# Side-chain changes at the interface of a nanobody with a DUF7793 protein

The target was a DUF7793 domain-containing protein from Flavobacteriaceae, possibly one domain of a longer chain, and the binder was a 125-residue nanobody.

Target sequence: MGSFIENEFAEFWISDGILFFVYKPNTIVDFKAAEKIVADRLKLQDEKAFPVFCDTRGIKDVNKEARDYLAKQGSTLAIAVAFLVNFPLNEAIAQFYVKTNKPLVPTKVFTIKDEAMDFLKSFLY

Starting nanobody sequence: EVQLVESGGGLVQAGGSLRLFCAASGFDFSDTGFAWLRQAPGKRREWVAYIAPDGRTHYADSVRDRFTISRDNAKNTVSLQMNSLKPEDTAIYFCAAYPPTGGGRRSSGGVNLHWGQGTQVTVSS

Modelled complex:
Amino acid sequence: MGSFIENEFAEFWISDGILFFVYKPNTIVDFKAAEKIVADRLKLQDEKAFPVFCDTRGIKDVNKEARDYLAKQGSTLAIAVAFLVNFPLNEAIAQFYVKTNKPLVPTKVFTIKDEAMDFLKSFLY
Amino acid sequence: EVQLVESGGGLVQAGGSLRLFCAASGFDFSDTGFAWLRQAPGKRREWVAYIAPDGRTHYADSVRDRFTISRDNAKNTVSLQMNSLKPEDTAIYFCAAYPPTGGGRRSSGGVNLHWGQGTQVTVSS
């Protein structure tokens, strides 16, 4: 088990060279929440970059300001991002983000955790 | 000590081809993933292609089927074959390297990010 940080919105840890980022159930993400989430992720990373696993299934709502902030700042110190979502609504929202925001790093959306992990491992091995 | 030196840029007519090279030193090449990124005037830097240590590749949608990233572990070089070039491919192209932290050993502690100085590609209509 690597380092661990928890805030009101999410849990973050590092394991086997991958940064895990899991939203808590029924989380509402506004701009202030997005700022806190990115800040705590970066604090855990301690200036090192990782492939990032982001489990979004706990998100209840994300407003426009938070989405815009995460699109710009959410990939800081990431070498790739995998989003885990529930079908079908969350996948559609996540795919729209990836298509619209031209991510700075390889970014894909998955409904199966093992496939997300295989994608992320392909940046390390 | 890490050095990344790009070469192969130049002026080419639309529809033409170029091959970029990145010579890398100062880290264990075979354990390192590499990317090509590009930045057009007045635009954000965007990723173009990635190659994992085991040779698995990823491409941005805008270049899929036209560009090919490859690596030569014996020569410590990464290359980007760019075919069917368009004026919108005009940019400075950067080689990036993601060696494991911990002095060349595989590490669950993440990777460092290193960038070259870039090489200019100009595609005329």
């Amino acid at each position: 088990m690597g380092s661990f940080i928890e805030n009101e919105f999410a849990e973050f840890w590092i394991s086997d060279g991958i940064l895990f980022f899991v939203y808590k159930p029924n989380t509402i993400v506004d701009f202030k929440a997005a700022e806190k989430i990115v800040a705590d992720r970066l604090k855990l990373q301690d200036e090192k970059a990782f492939p990032v696993f982001c489990d979004t299934r706990g998100i209840k709502d994300v407003n426009k300001e938070a989405r815009d902030y995460l699109a710009k700042q959410g990939s800081t110190l990431a070498i790739a991002v995998a989003f885990l979502v529930n079908f079908p609504l969350n996948e559609a929202i996540a795919q729209f983000y990836v298509k619209t925001n031209k991510p700075l790093v390889p970014t894909k959306v998955f409904t199966i955790k093992d496939e997300a992990m295989d994608f992320l491992k392909s940046f390390l091995y | 000590e890490v050095q990344l030196v790009e070469s192969g840029g130049g002026l080419v007519q639309a529809g033409g081809s170029l091959r970029l090279f990145c010579a890398a030193s100062g880290f264990d090449f075979s354990d390192t993933g590499f990317a090509w990124l590009r930045q057009a005037p007045g635009k954000r830097r965007e990723w173009v292609a990635y190659i994992a240590p085991d040779g698995r590749t990823h491409y941005a949608d805008s270049v899929r089927d036209r560009f090919t990233i490859s690596r030569d572990n014996a020569k410590n070089t990464v290359s980007l074959q760019m075919n069917s070039l368009k004026p919108e491919d005009t940019a400075i192209y950067f080689c990036a390297a993601y060696p494991p932290t911990g002095g060349g050993r595989r590490s669950s502690g993440g990777v460092n990010l290193h960038w070259g100085q870039g090489t200019q590609v100009t595609v005329s209509s």

The site combined the target's C-terminal helix (Phe119, Ser122, Phe123 and Leu124) and terminal Tyr125 with loops carrying Lys48 to Phe50, Ile79, and Leu104 to Pro106. Numbering is sequential along each chain and follows no antibody scheme. All structures were modelled and all effects on binding predicted from them, with nothing measured. Each candidate was made from and compared with the reference, the best design so far, which was initially the starting nanobody.

1. In CDR2, the change of Pro53 to Val replaced a residue that rested against target Leu124 and Tyr125. The modelled interface deteriorated. The candidate could not be placed reliably on the target, so its contacts were unknown, but a β-branched residue may have suited this turn less well than proline.

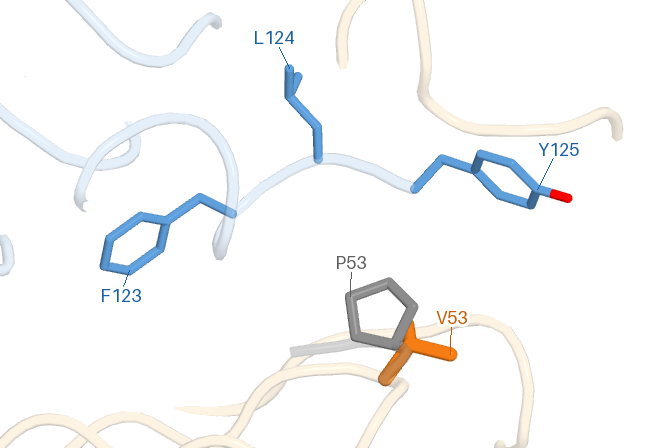
Pro53 (gray) to Val (orange) is shown beside target Phe123, Leu124 and Tyr125 (blue). These views use one predicted model apiece and draw its polar contacts as dashes; the discussion ignores those that don't recur across predictions.

2. His58 to Asn in CDR2 was combined with Arg106 to Ser in CDR3. The histidine lay against target Phe119 and Phe123 and hydrogen-bonded to Ser122, while the arginine touched Tyr125. The pair was predicted to weaken binding. No dependable complex emerged; both shorter side chains may have covered less aromatic surface, but their effects could not be separated.

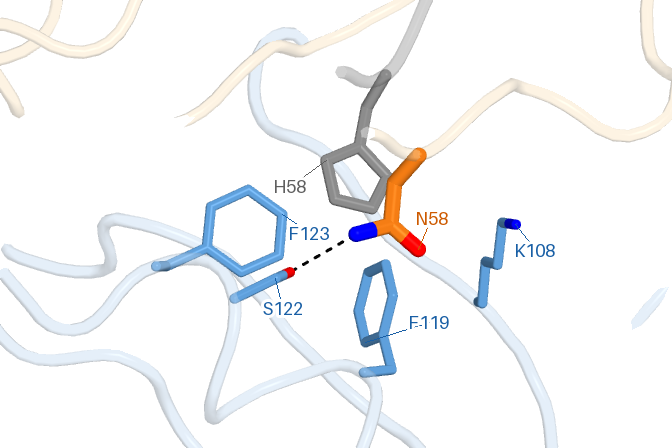
His58 to Asn is shown near target Phe119, Ser122 and Phe123.

3. Tyr50 to Ser and His58 to Gly altered two CDR2 residues that contacted target Phe123, with Tyr50 also hydrogen-bonding to its backbone. The predicted loss was large. The binding geometry was left uncertain, although removing both rings plausibly stripped away much of the packing around the target helix.

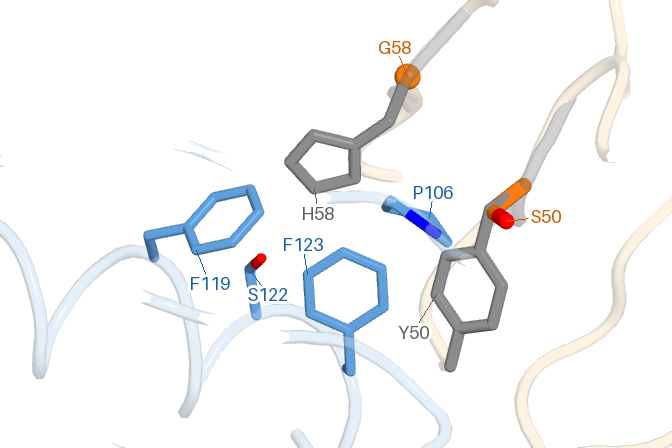
Tyr50 to Ser and His58 to Gly are overlaid on the reference near target Pro106, Phe119 and Phe123.

4. Thr101 to Gly removed a CDR3 side chain that leaned on target Lys48. Binding was predicted to weaken. With no trustworthy model of the complex, the loss of that contact and added loop flexibility were only possible causes.

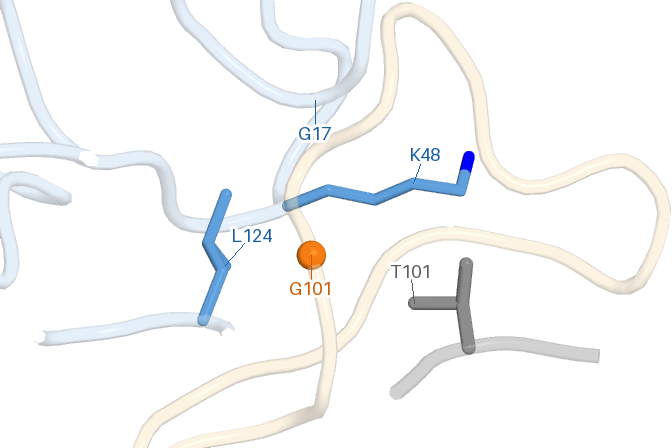
Thr101 to Gly is overlaid on the reference near target Gly17, Lys48 and Leu124.

5. Gly110 to Phe added a ring where CDR3 only grazed target Ala49 and Phe50. Predicted binding was essentially unchanged, and the reference was kept. Phe110 found no lasting partner, and the nanobody shifted. Framework Arg45 met target Leu104 and Glu46 formed a salt bridge with target Lys102, perhaps offsetting the lost Thr101 contact and the lost hydrogen bonds from Tyr50 and Val111.

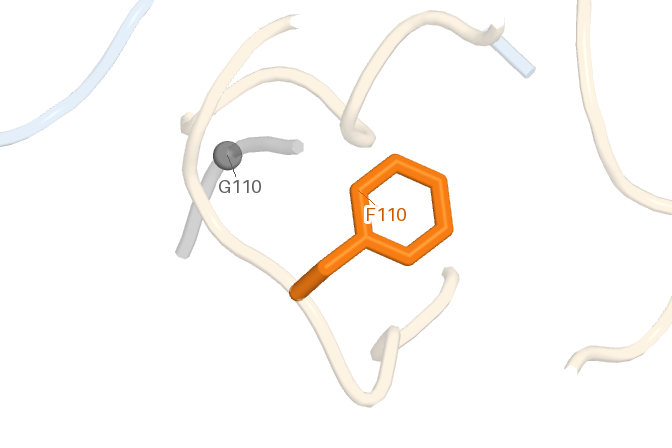
Gly110 to Phe is shown with the earlier binder laid onto the new pose.

6. Pro53 to Leu was paired with Asp54 to Glu. The proline touched target Leu124 and Tyr125, and the aspartate lay against Tyr125, sharing a backbone hydrogen bond with it. The modelled interface neither improved nor deteriorated appreciably, and the pair was not retained. Leu53 still reached Tyr125, whereas Glu54 made no stable contact. The nanobody shifted and gave up the same interactions elsewhere as in candidate 5, possibly balanced by new framework contacts and a hydrogen bond from the Gly33 backbone to target Tyr125.

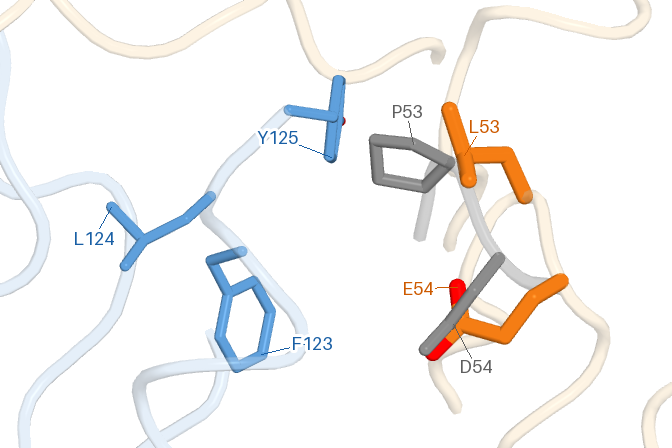
Pro53 to Leu and Asp54 to Glu are shown beside target Phe123, Leu124 and Tyr125.

7. Tyr50 to Val, made alone, replaced the residue that both lay against target Phe123 and hydrogen-bonded to its backbone. The modelled interface deteriorated sharply. New contacts could not be assigned, but valine lacks the ring and the hydroxyl, suggesting that this position needed tyrosine's reach, its hydrogen bond or both.

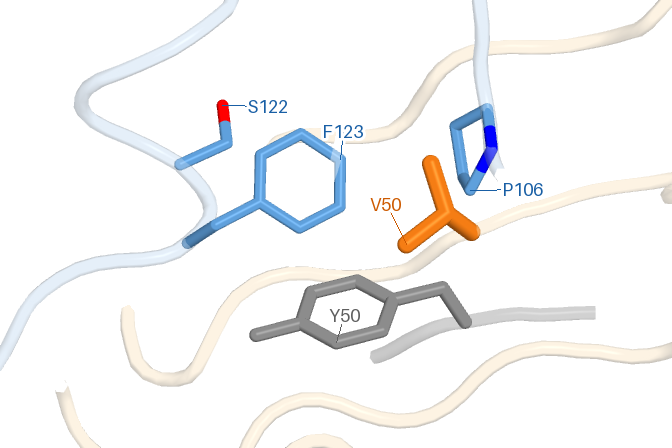
Tyr50 to Val is shown near target Pro106, Ser122 and Phe123.

8. Tyr98 to Lys and Leu113 to Lys changed CDR3 residues that sat against target Ile79 and Ala49, respectively. A large predicted loss followed, with no well-defined complex. Burying charges against nonpolar residues is generally costly, which could explain the result, although neither change was tested alone.

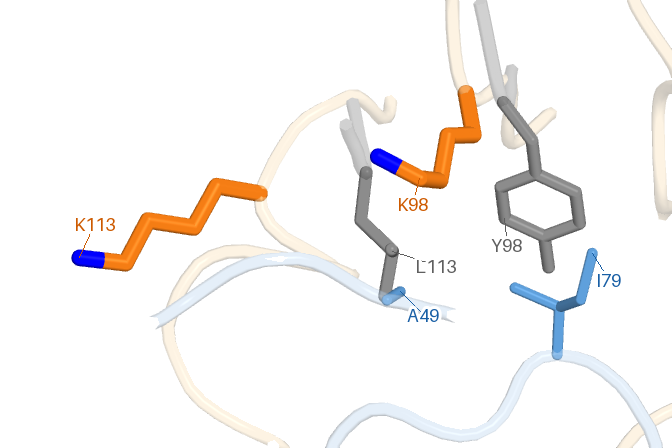
Tyr98 to Lys and Leu113 to Lys are overlaid on the reference near target Ala49 and Ile79.

9. Arg56 to Tyr was combined with Tyr98 to Phe, at positions that touched target Ser122 and Ile79, respectively. Together they were predicted to weaken binding greatly. The candidate had no reliable placement. Either a rigid ring at position 56 or the missing hydroxyl at position 98 might have been responsible.

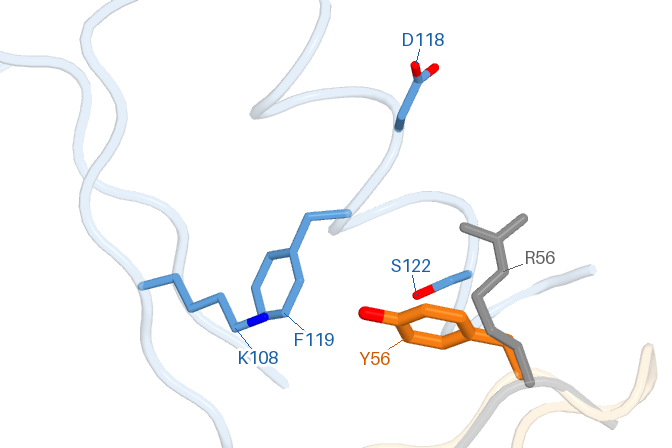
Arg56 to Tyr is overlaid on the reference near target Asp118, Phe119 and Ser122.

10. Asp54 to Ser altered a partner of target Tyr125, while Gly110 to Met enlarged a residue that skimmed target Ala49 and Phe50. The outcome was a predicted loss. The complex was too uncertain to explain it, and the earlier tolerance of Phe110 argued against bulk alone as the cause.

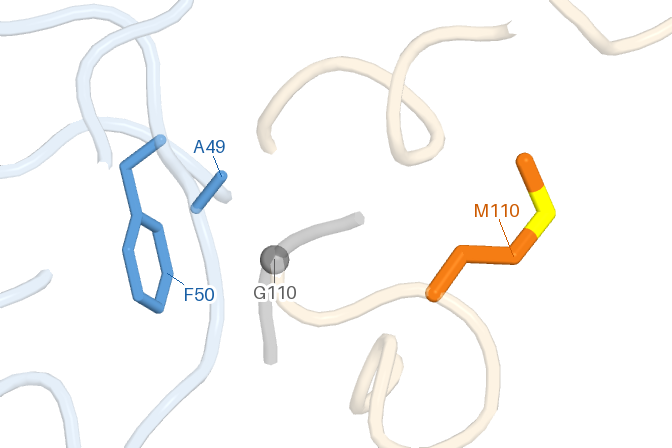
Gly110 to Met is overlaid on the reference near target Ala49 and Phe50.

11. Thr101 to Gly was combined with Val111 to Tyr. The threonine touched target Lys48; the valine contacted target Ala49 and Ile79 and shared a backbone hydrogen bond with Ala49. The modelled interface improved greatly, and this candidate became the reference. Tyr111 kept valine's interactions and also reached target Leu124, while Gly101 only brushed Lys48. Elsewhere, Tyr50 met target Ile79, Ala52 met Phe123, and Asn112 hydrogen-bonded to Lys48. Since Gly101 alone had been unfavorable, the gain probably came from tyrosine spanning more nonpolar surface, though the two changes may have cooperated.

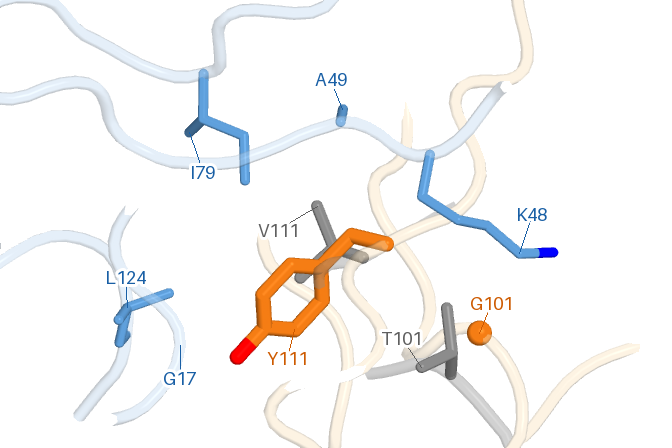
Val111 to Tyr and Thr101 to Gly are shown near target Lys48, Ala49, Ile79 and Leu124.

12. His58 to Ile and Tyr111 to Trp changed two rings, the first facing target Phe119, Ser122 and Phe123 and the second Ala49, Ile79 and Leu124. Binding was predicted to weaken markedly. No credible arrangement of the complex was obtained. Isoleucine cannot supply histidine's hydrogen bond, and tryptophan may have been too large, but neither effect was isolated.

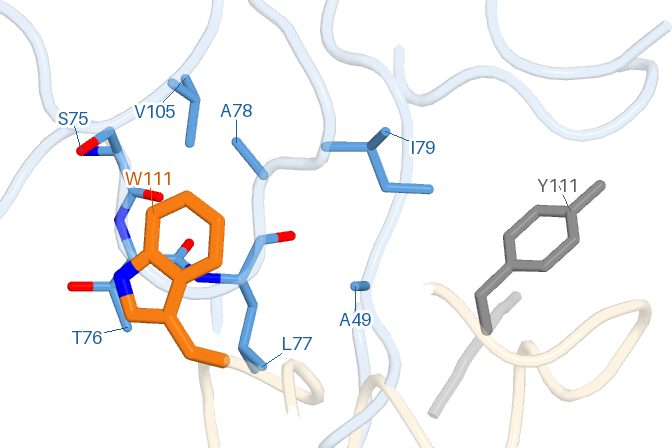
Tyr111 to Trp is overlaid on the reference near target Ala49, Leu77, Ile79 and Val105.

13. Asp28 to Thr changed a CDR1 residue with no persistent target contact, and Ala52 to Asn changed a CDR2 residue lying against target Phe123. The result was a predicted gain, and both were carried forward. Asn52 retained Phe123 and added packing with target Ser122 and a hydrogen bond to its backbone. Framework Arg44 also bonded to the backbone of target Ala71. Because Thr28 remained unengaged, Asn52 seemed the likelier contributor, though it was not tested alone.

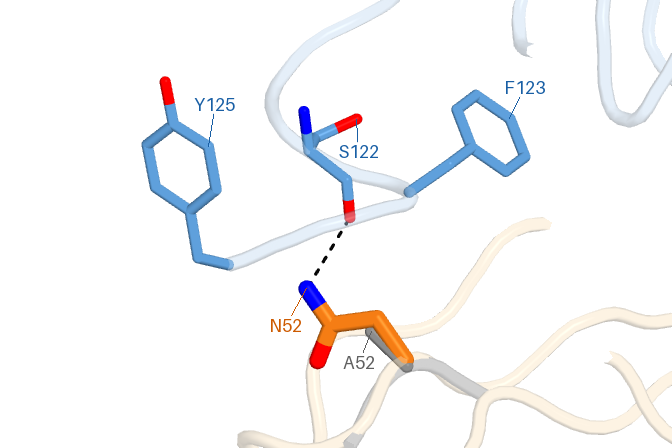
Ala52 to Asn is shown beside target Ser122, Phe123 and Tyr125.

14. His58 to Asn was paired with Asn112 to Asp. The histidine contacted target Phe119, Ser122 and Phe123, and Asn112 hydrogen-bonded to target Lys48. The modelled interface deteriorated severely, leaving the contacts unresolved. Aspartate could in principle pair with lysine, and every candidate lacking His58 had fared worse, so loss of the ring was a plausible but unproven cause.

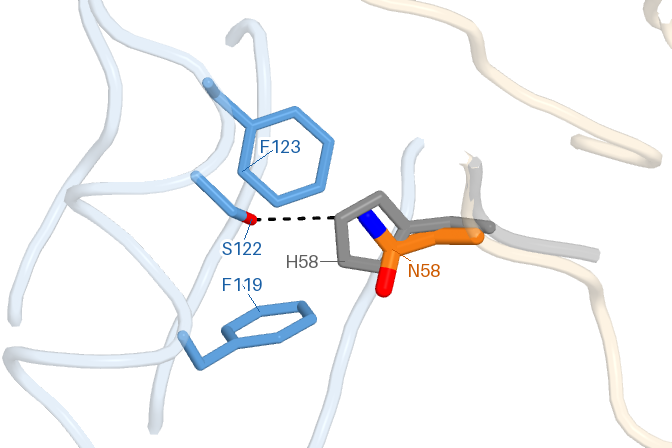
His58 to Asn is shown facing target Phe119, Ser122 and Phe123.

15. Gly101 to Asp placed an acid where the backbone only brushed target Lys48. Predicted binding stayed about level, and the reference kept its glycine. Asp101 settled against Lys48 and formed a salt bridge, while Arg44 lost its bond to target Ala71. That loss, or the cost of desolvating the charges, may have cancelled any benefit.

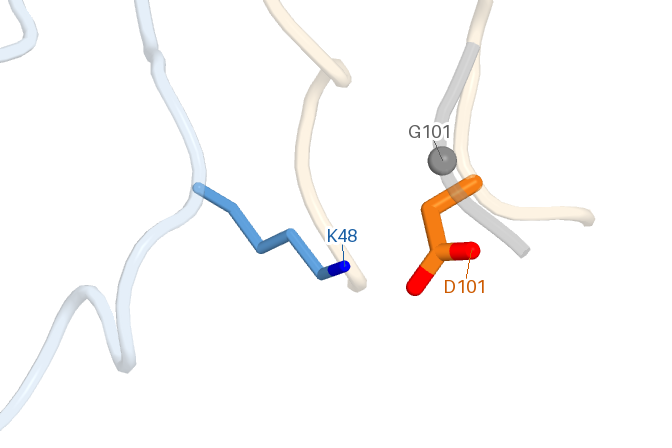
Gly101 to Asp is shown beside target Lys48.

16. Gly109 to Gln added a side chain at a CDR3 position in marginal contact with target Lys48 and Phe50. It was predicted to strengthen binding and was retained. Gln109 itself remained marginal, Asn112 gained packing against Lys48, and framework Trp47 lost its hydrogen bond to the backbone of target Val105. These contacts did not clearly explain the gain; replacing glycine may have steadied the loop.

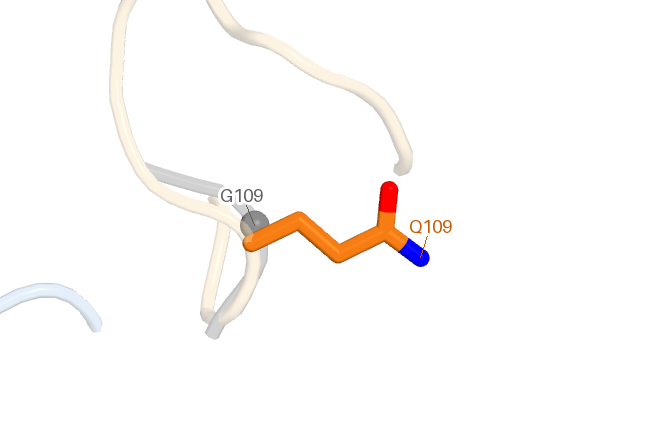
Gly109 to Gln is shown, with no target residue close enough to be drawn.

Candidate 16 was the best design overall, with a large predicted gain over the start. It carried Asp28 to Thr, Ala52 to Asn, Thr101 to Gly, Gly109 to Gln and Val111 to Tyr.

Final nanobody sequence: EVQLVESGGGLVQAGGSLRLFCAASGFTFSDTGFAWLRQAPGKRREWVAYINPDGRTHYADSVRDRFTISRDNAKNTVSLQMNSLKPEDTAIYFCAAYPPGGGGRRSSQGYNLHWGQGTQVTVSS

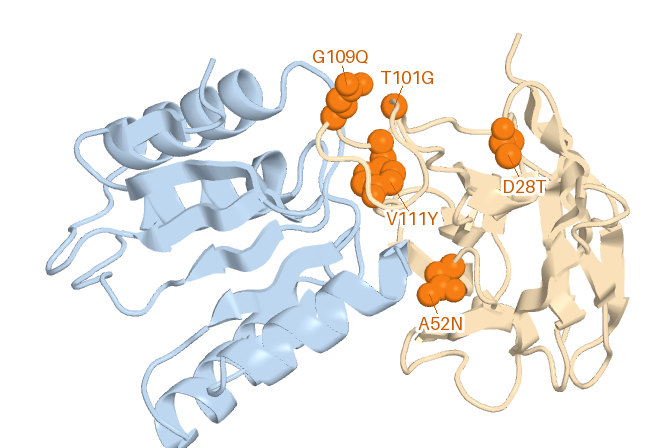
The final complex is shown with the target in pale blue, the binder in pale orange and the changed side chains as orange spheres.

The predictions favored a binder that covered the target's nonpolar surface with rings while hydrogen-bonding to its backbone. In the final CDR2, Tyr50 lay against target Pro106 and Phe123 and bonded to the Ile79 backbone. His58 covered target Phe119 and Phe123, and both it and the small, polar Asn52 bonded to Ser122, which Arg56 also touched. From the framework, Trp47 covered target Val105 and Pro106, and Arg44 reached Ala71 and Leu104.

In CDR3, the favored arrangement had Tyr111 spanning target Ala49, Ile79 and Leu124, Tyr98 touching Ile79 and bonding to the Phe123 backbone, and nonpolar Leu113 resting on Ala49. Polar Asn112 and Arg105 engaged target Lys48 and Tyr125, respectively, and glutamine was preferred to glycine at position 109.

The predictions argued against shrinking Tyr50 or placing valine at position 53. On the weaker evidence of paired changes, they also disfavored replacing His58, placing lysines at positions 98 and 113, combining Tyr56 with Phe98, and enlarging Tyr111 to tryptophan. An added ring at position 110 or a salt bridge from position 101 brought no predicted advantage.